# Shaping a minibinder for RecX

How can a small protein grip a surface where oily and charged side chains sit side by side? This site on regulatory protein RecX, from unclassified Candidatus Arthromitus, mixes aromatic and aliphatic patches with lysines and acids. Covering the patches sheds water favorably, but burying an unpaired charge is costly.

Target sequence, possibly a single domain: MSREFIIAKNLALKLLNRYDKTQKEMKKYLLDKCVDPNVADNVIKYLLEYNFINDCRYARNYINKNLLKYGEKKIFFDLILKGLDSEFLKAEFSKISDEQKIEIGVKICKKKYDAIKDKFEGFKIRHKLFCHLIGKGYDYDLATKILDQVYSRN

Starting binder, 89 residues: DDERELDKIADLKFVIFALAYALKKENNDFDDDEDDDDFLDFDFDEFDDKLDDDPEVLMKMIEKIAKKVGDPELVEIILEYFMDDFFDQ

Here is the predicted structure of the unmutated complex.
């Protein structure tokens, strides 16, 4: 076990003590610390073997945390950038019921409505709410269902 | 003219937002030491306000930015996944 490997491994473990990371993020971190690419690959292999990093675990925790604030499209894209497989992510998101997504989206939408209701005309309010939901990562169909529910209760 | 058309315009703006972020990240235009690297932290509402509402202008922007992104697999993911709702309408 080389001195370079031990130093790089300790850098990685120090980071992981504070933050969970994907393989892609860890490799970027080690390369940014000027670790030799072959040594970085060996450190990542070690971290995977001992389950210090796990992209599937990362993604599941990330989805569960962020669904309270964001829609699937935004979370999906961010996880793609972090190196997750698109088919894996599609499968994980398919497990989440539309009813749960709508309930969360209605709360997000009502919070935004309360913030803007006195600033705009009625038609412009609905468009602003729709744009807000799109920007949070809700798809068109789901955003429409959320707004229909928000306006049916008012 | 109608509310449904304005909602489709917002969808196109989100695609541009995602492509612009991908291009910015590819070019290392972010400070590597800051926590604002995550796509979740970028504010779409402010971005939406700065864009033209003309769908033809927006589509031309999508084409231009998509050609500049050096990762064609990522571009395909953005266009297929984010524009899927647009084509299903």
């Amino acid at each position: 076990m080389s001195r370079e490997f031990i130093i790089a491994k300790n850098l990685a473990l120090k980071l992981l003590n504070r933050y969970d990371k994907t393989q892609k993020e860890m490799k970027k971190y080690l390369l940014d610390k000027c670790v030799d690419p072959n040594v970085a690959d060996n450190v990542i292999k070690y971290l995977l073997e001992y389950n210090f990093i796990n992209d599937c675990r990362y993604a599941r925790n990330y989805i569960n945390k962020n669904l309270l604030k964001y829609g699937e499209k935004k979370i999906f894209f961010d996880l793609i950038l972090k190196g997750l497989d698109s088919e894996f992510l599609k499968a994980e998101f398919s497990k989440i019921s539309d009813e749960q997504k709508i309930e969360i989206g209605v709360k997000i939408c009502k919070k935004k409505y309360d913030a803007i209701k006195d600033k705009f005309e009625g038609f412009k309010i609905r468009h602003k709410l729709f744009c807000h939901l799109i920007g949070k990562g809700y798809d068109y169909d789901l955003a429409t269902k959320i707004l229909d529910q928000v306006y049916s209760r008012n | 003219d109608d509310e449904r058309e304005l909602d489709k315009i917002a969808d196109l703006k989100f695609v541009i937002f995602a492509l612009a972020y991908a291009l910015k990240k590819e070019n290392n235009d972010f400070d590597d030491d800051e926590d604002d690297d995550d796509f979740l932290d970028f504010d779409f509402d402010e971005f939406d306000d700065k864009l033209d509402d003309d769908p033809e202008v927006l589509m031309k922007m999508i084409e231009k930015i998509a050609k500049k992104v050096g990762d064609p697999e990522l571009v395909e993911i953005i266009l297929e996944y984010f524009m899927d709702d647009f084509f299903d309408q």

All structures and binding effects described here are computed, not measured. Replacements are always in the binder, and each variant is built on and compared with the running best, initially the starting binder.

## D45S and L74I

What follows from D45S in helix 2 and L74I in helix 4?

Prediction: The variant binds more weakly, with no reliable bound structure. D45 originally forms a salt bridge with target K112 and a hydrogen bond with target H132, while L74 meets target L81. Serine's lack of charge or isoleucine's different branching could be responsible.

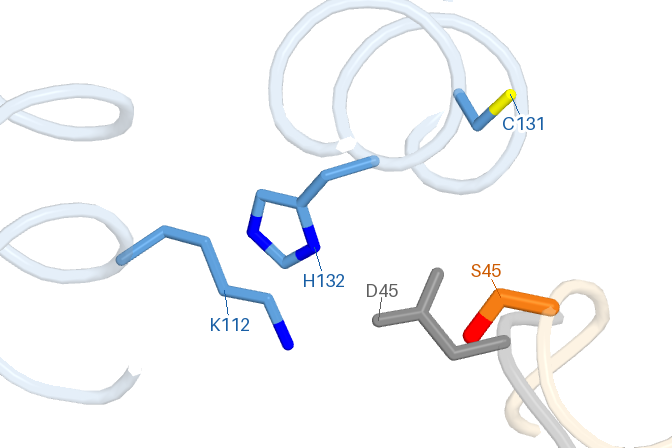
D45S near target K112, C131 and H132, with the old side chain gray, the new orange and target residues blue. Each close-up shows one of several predicted models, with close polar atoms joined by dashes; the text counts only contacts that most of the models share.

## F14T and L40Y

How does the binder fare with F14T in helix 1 and L40Y in a loop?

Prediction: It binds far more weakly and cannot be placed with confidence. F14 originally covers target I134 and G135, and L40 nestles among target Y62, N66, Y70, K74 and I75. Threonine may cover too little, and tyrosine may crowd the leucine's niche.

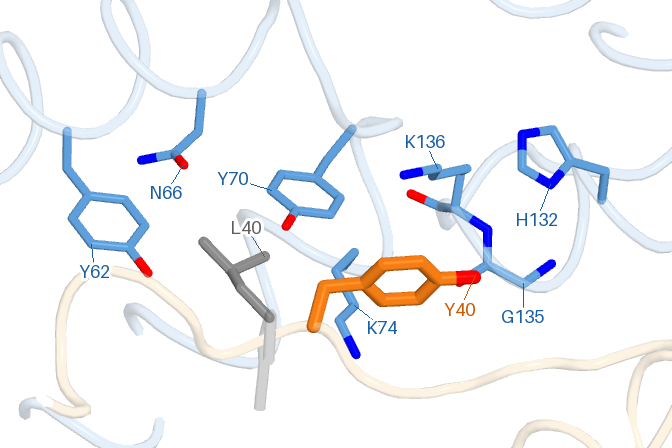
L40Y among target Y62, N66, Y70, K74, H132, G135 and K136.

## I78L and Q89D

Do I78L in helix 4 and Q89D at the C-terminus matter?

Prediction: Binding is essentially unchanged. Leucine meets target F77 as isoleucine does, suggesting either shape serves, and neither residue at 89 holds a lasting contact. The starting binder stays.

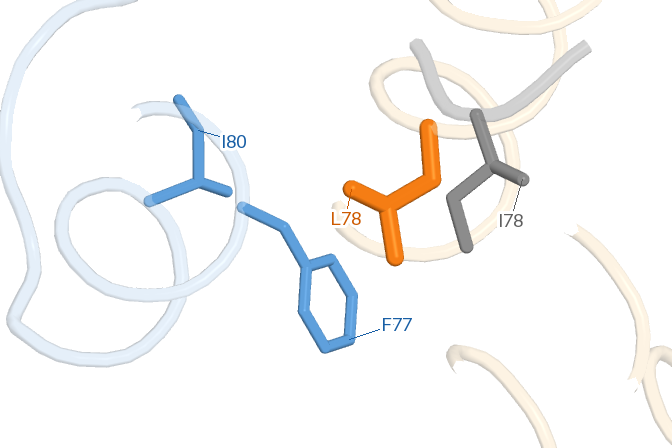
I78L beside target F77 and I80.

## V15Y and A22M

What do V15Y and A22M in helix 1 do?

Prediction: The pair strengthens binding and becomes the running best. A22 only grazes target F77, whereas the longer methionine rests against it, plausibly burying more nonpolar surface. Neither valine nor tyrosine at 15 makes steady contact here, though neither replacement is tested alone.

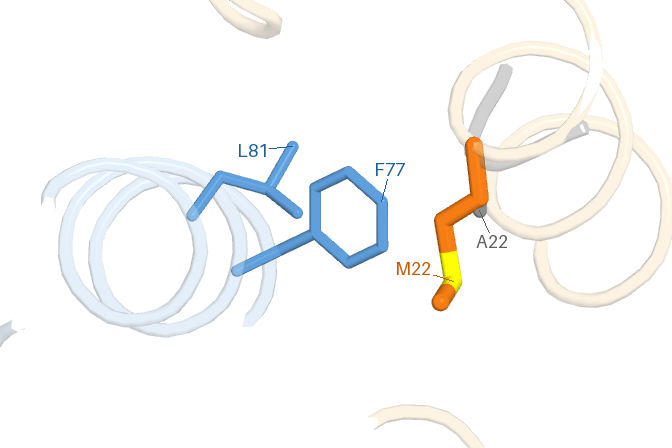
A22M beside target F77 and L81.

## D11I and P72K

What happens with D11I in helix 1 and P72K in helix 4?

Prediction: This variant binds more tightly, and both replacements carry forward. In the running best, D11 only brushes target K73 and I134. Isoleucine lies against target I134 and Y140, likely suiting these nonpolar neighbors better than a carboxylate. Position 72 makes no steady contact either way, although removing proline could stabilize its helix.

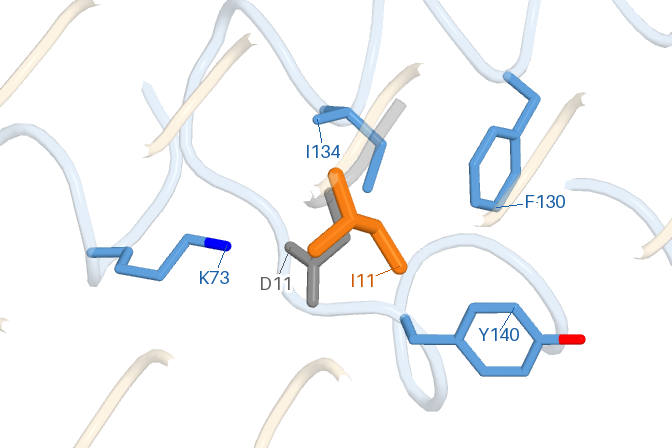
D11I near target K73, F130, I134 and Y140.

## F14L and A18Q

How does helix 1 respond to F14L and A18Q?

Prediction: Binding weakens. F14 now spans target K73, F77, I134, G135 and G137, but leucine reaches only I134, suggesting that the broad ring matters. Glutamine keeps alanine's contact with target F77, though it brings a polar group to that aromatic surface.

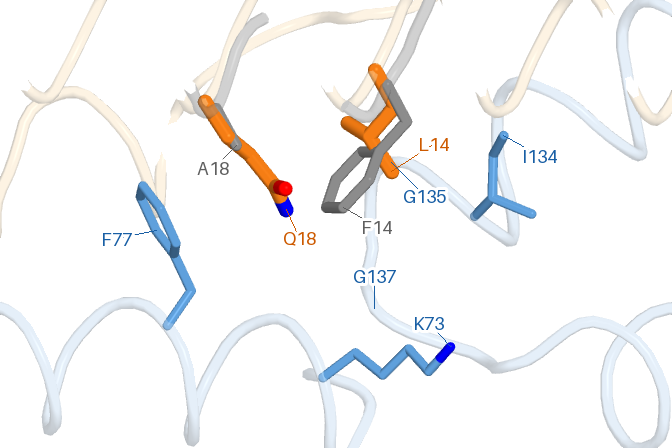
F14L and A18Q with target K73, F77, I134, G135 and G137.

## A10V and M22A

What is the effect of A10V and M22A in helix 1?

Prediction: The variant binds about as tightly as the running best, which is retained. Valine adds target I134 to alanine's contacts with target F130 and C131. Meanwhile M22, now resting on target L81, gives way to an alanine that hardly reaches it. The effects may cancel, or both may be small.

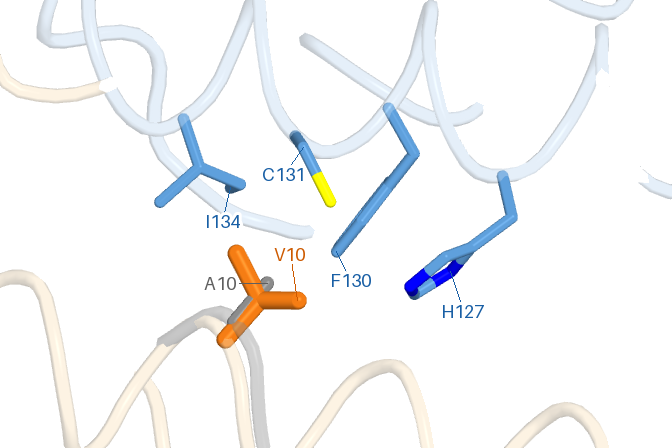
A10V near target H127, F130, C131 and I134.

## D7W and Y81W

What comes of D7W in helix 1 and Y81W in helix 4?

Prediction: The tryptophans weaken binding. W7 covers target F130, I134 and Y140 but forfeits aspartate's salt bridge with target R126. W81 keeps target F76 and F77, trading K73 and K90 for I80. Binder F14 also loses target I134, so the bulky rings may displace existing packing.

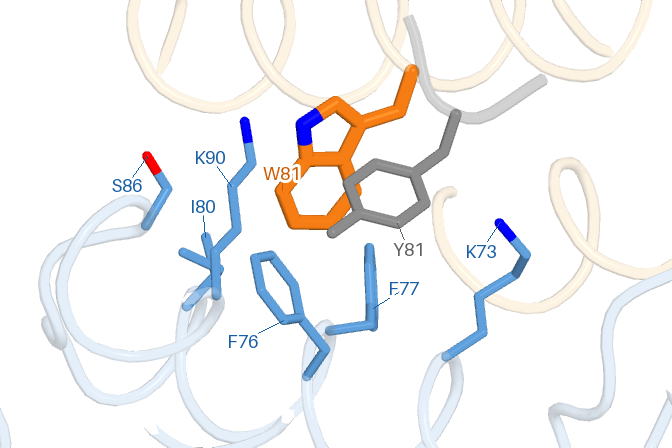
Y81W among target K73, F76, F77, I80, S86 and K90.

## F39Y and F42Y

Do the loop replacements F39Y and F42Y alter binding?

Prediction: Binding stays about level, and the running best stands. Y39 preserves contacts with target K74, F77 and D78 and adds L81. Backbone hydrogen bonds from 39 to target D78 and from 42 to target K74 persist, so the hydroxyls appear tolerated.

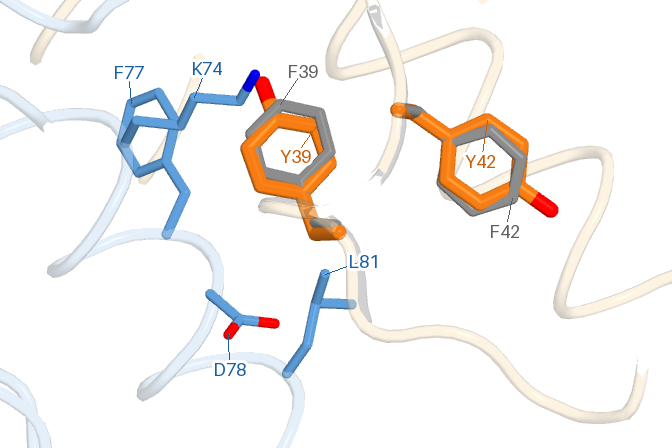
F39Y and F42Y beside target K74, F77, D78 and L81.

## L6K and Y21L

How do L6K and Y21L in helix 1 play out?

Prediction: The variant binds more weakly. Position 6 only skims target H127 with either residue. Y21 lies against target L81, a contact the shorter leucine cannot sustain, and binder F14 and Y15 lose target F77. Reach at 21 may therefore matter.

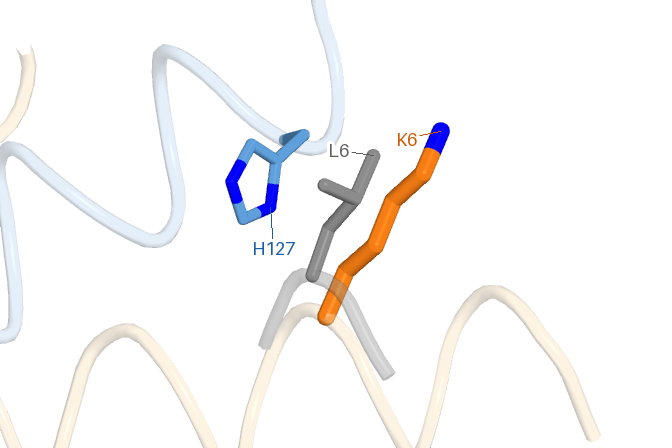
L6K beside target H127.

## Y15F and Y21N

What results from Y15F and Y21N in helix 1?

Prediction: Binding is far weaker. In the running best, Y15 hydrogen-bonds to target K73 and touches target F77; phenylalanine, lacking the hydroxyl, holds neither. Small, polar N21 loses tyrosine's contact with target L81. Either loss could contribute.

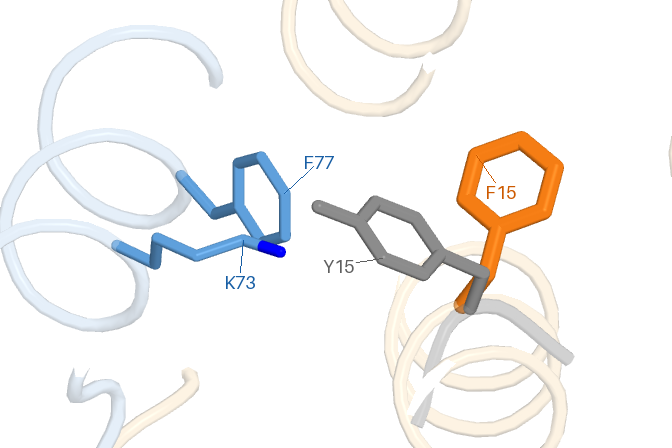
Y15F near target K73 and F77.

## D32A and D85L

What if the binder takes D32A in a loop and D85L in helix 4?

Prediction: These replacements weaken binding. Position 32 goes from no steady contact to a glancing one with the target's own D32. Leucine at 85 touches target D139 and Y140 but gives up aspartate's salt bridge with target K73 and hydrogen bond to the target Y140 backbone, the likelier cost.

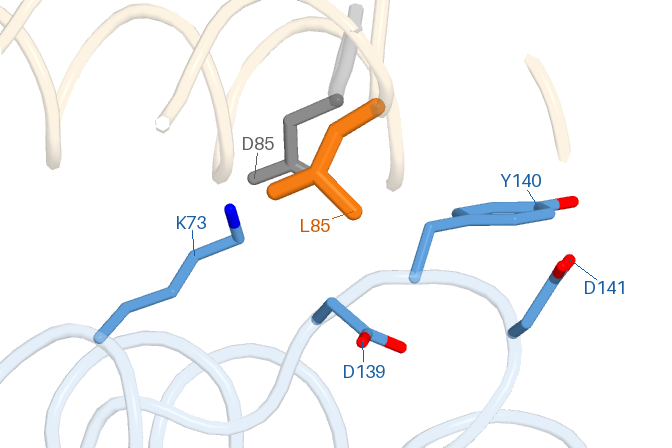
D85L near target K73, D139, Y140 and D141.

## A10V and F39I

How does A10V in helix 1 fare alongside F39I in the loop?

Prediction: This combination binds more weakly. Valine again adds target I134, but isoleucine retains only target D78, losing phenylalanine's packing with target K74 and F77 and its backbone hydrogen bond. Since A10V appeared in a neutral pair earlier, suspicion falls on the missing ring.

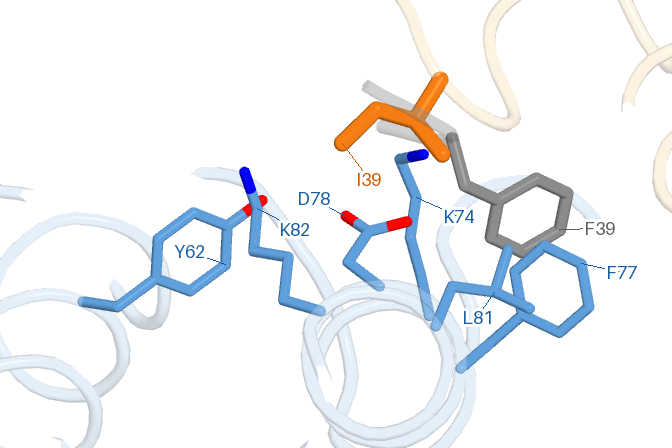
F39I near target Y62, K74, F77, D78, L81 and K82.

## F14Y and D38G

What do F14Y in helix 1 and D38G in the loop bring?

Prediction: Together they weaken binding. Tyrosine keeps target I134 and G135 but loses K73, F77 and G137, perhaps because its hydroxyl fits poorly. Glycine relieves D38's proximity to the acidic target E25 and D78, yet sacrifices its hydrogen bond with target Y62 and salt bridge with target K82.

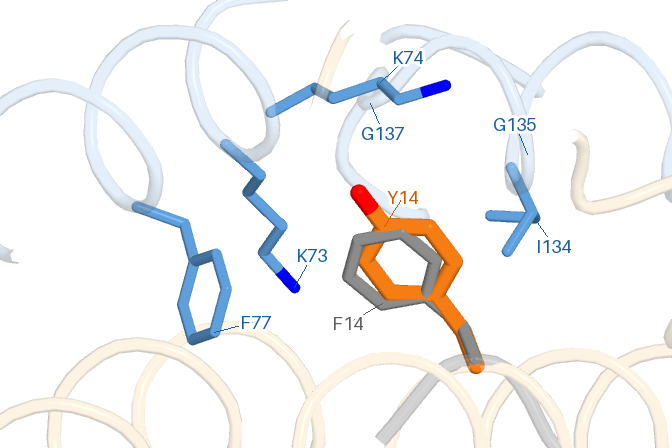
F14Y with target K73, K74, F77, I134, G135 and G137.

## Y21N and D48S

What follows when Y21N in helix 1 joins D48S in helix 2?

Prediction: The variant binds far more weakly, and its bound structure is uncertain. Beforehand, Y21 rests on target L81 while D48 scarcely meets target C131. Both variants with Y21N suffer large setbacks, which points toward position 21 without isolating it.

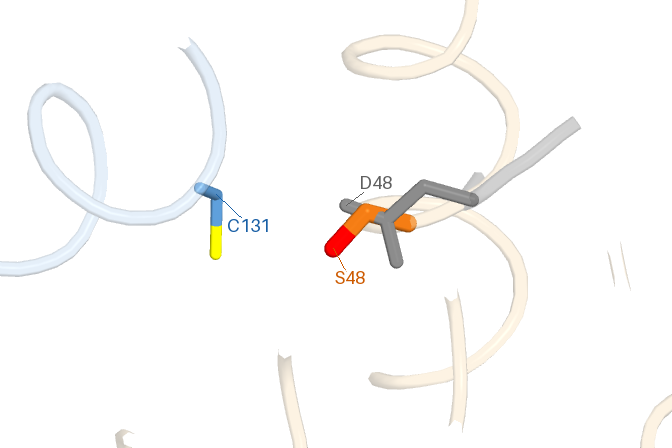
D48S beside target C131.

## D85E and Q89V

How do D85E in helix 4 and Q89V at the C-terminus affect binding?

Prediction: The pair strengthens binding and is kept. Glutamate preserves aspartate's salt bridge with target K73, contact with target D139 and hydrogen bond to the target Y140 backbone, while also packing against Y140. Valine settles on Y140 too, where glutamine had no steady partner. Covering this tyrosine without surrendering polar bonds may explain the gain.

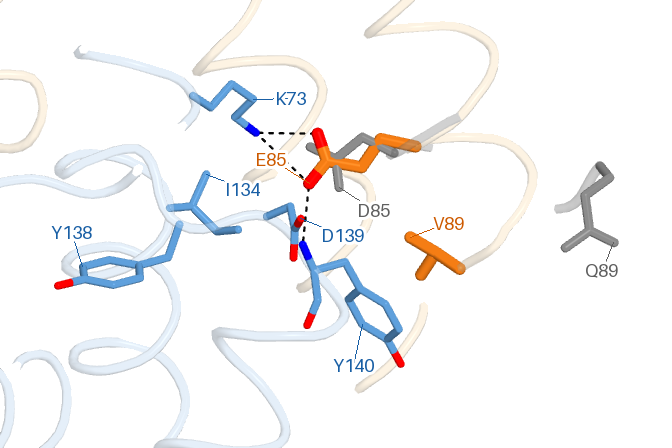
D85E and Q89V near target K73, I134, Y138, D139 and Y140.

## What this target wants

The overall best carries D11I, V15Y, A22M, P72K, D85E and Q89V. It is predicted to bind far more tightly than the starting binder, with a confidently modelled interface.

Final sequence: DDERELDKIAILKFYIFALAYMLKKENNDFDDDEDDDDFLDFDFDEFDDKLDDDPEVLMKMIEKIAKKVGDKELVEIILEYFMDEFFDV

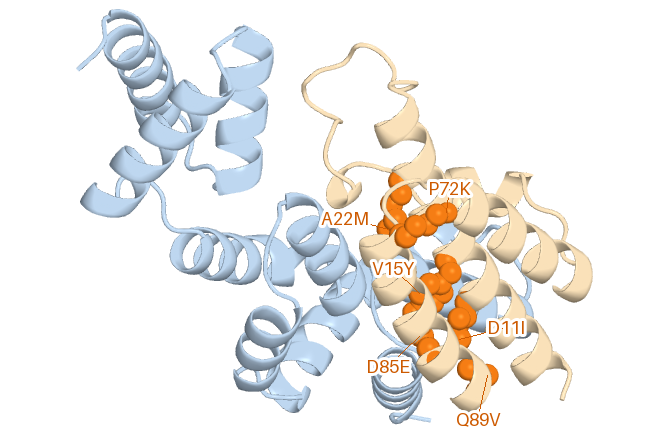
The final complex, with the target pale blue, the binder pale orange and side chains differing from the start as orange spheres.

Because replacements come in pairs, individual preferences remain inferences. The predictions favor a nonpolar and aromatic face on binder helix 1: isoleucine at 11 against target Y140, phenylalanine at 14 bridging target F77 and I134, tyrosine at 15 by target K73 and F77, and tyrosine at 21 on target L81. Methionine at 22 also meets L81, though its benefit is less clear.

In the binder's loop, they favor an aromatic ring at 39 and leucine at 40. In helix 4, L74, isoleucine or leucine at 78, and Y81 cover the patch around target F77, while terminal V89 adds cover on target Y140. Acids are favored where they have partners: binder D38 with target K82, D45 with target K112, and E85 with target K73.

The predictions argue against shrinking the rings at binder positions 14, 21 and 39, adding a hydroxyl at 14, introducing bulkier rings at 7, 40 and 81, or removing those paired acids.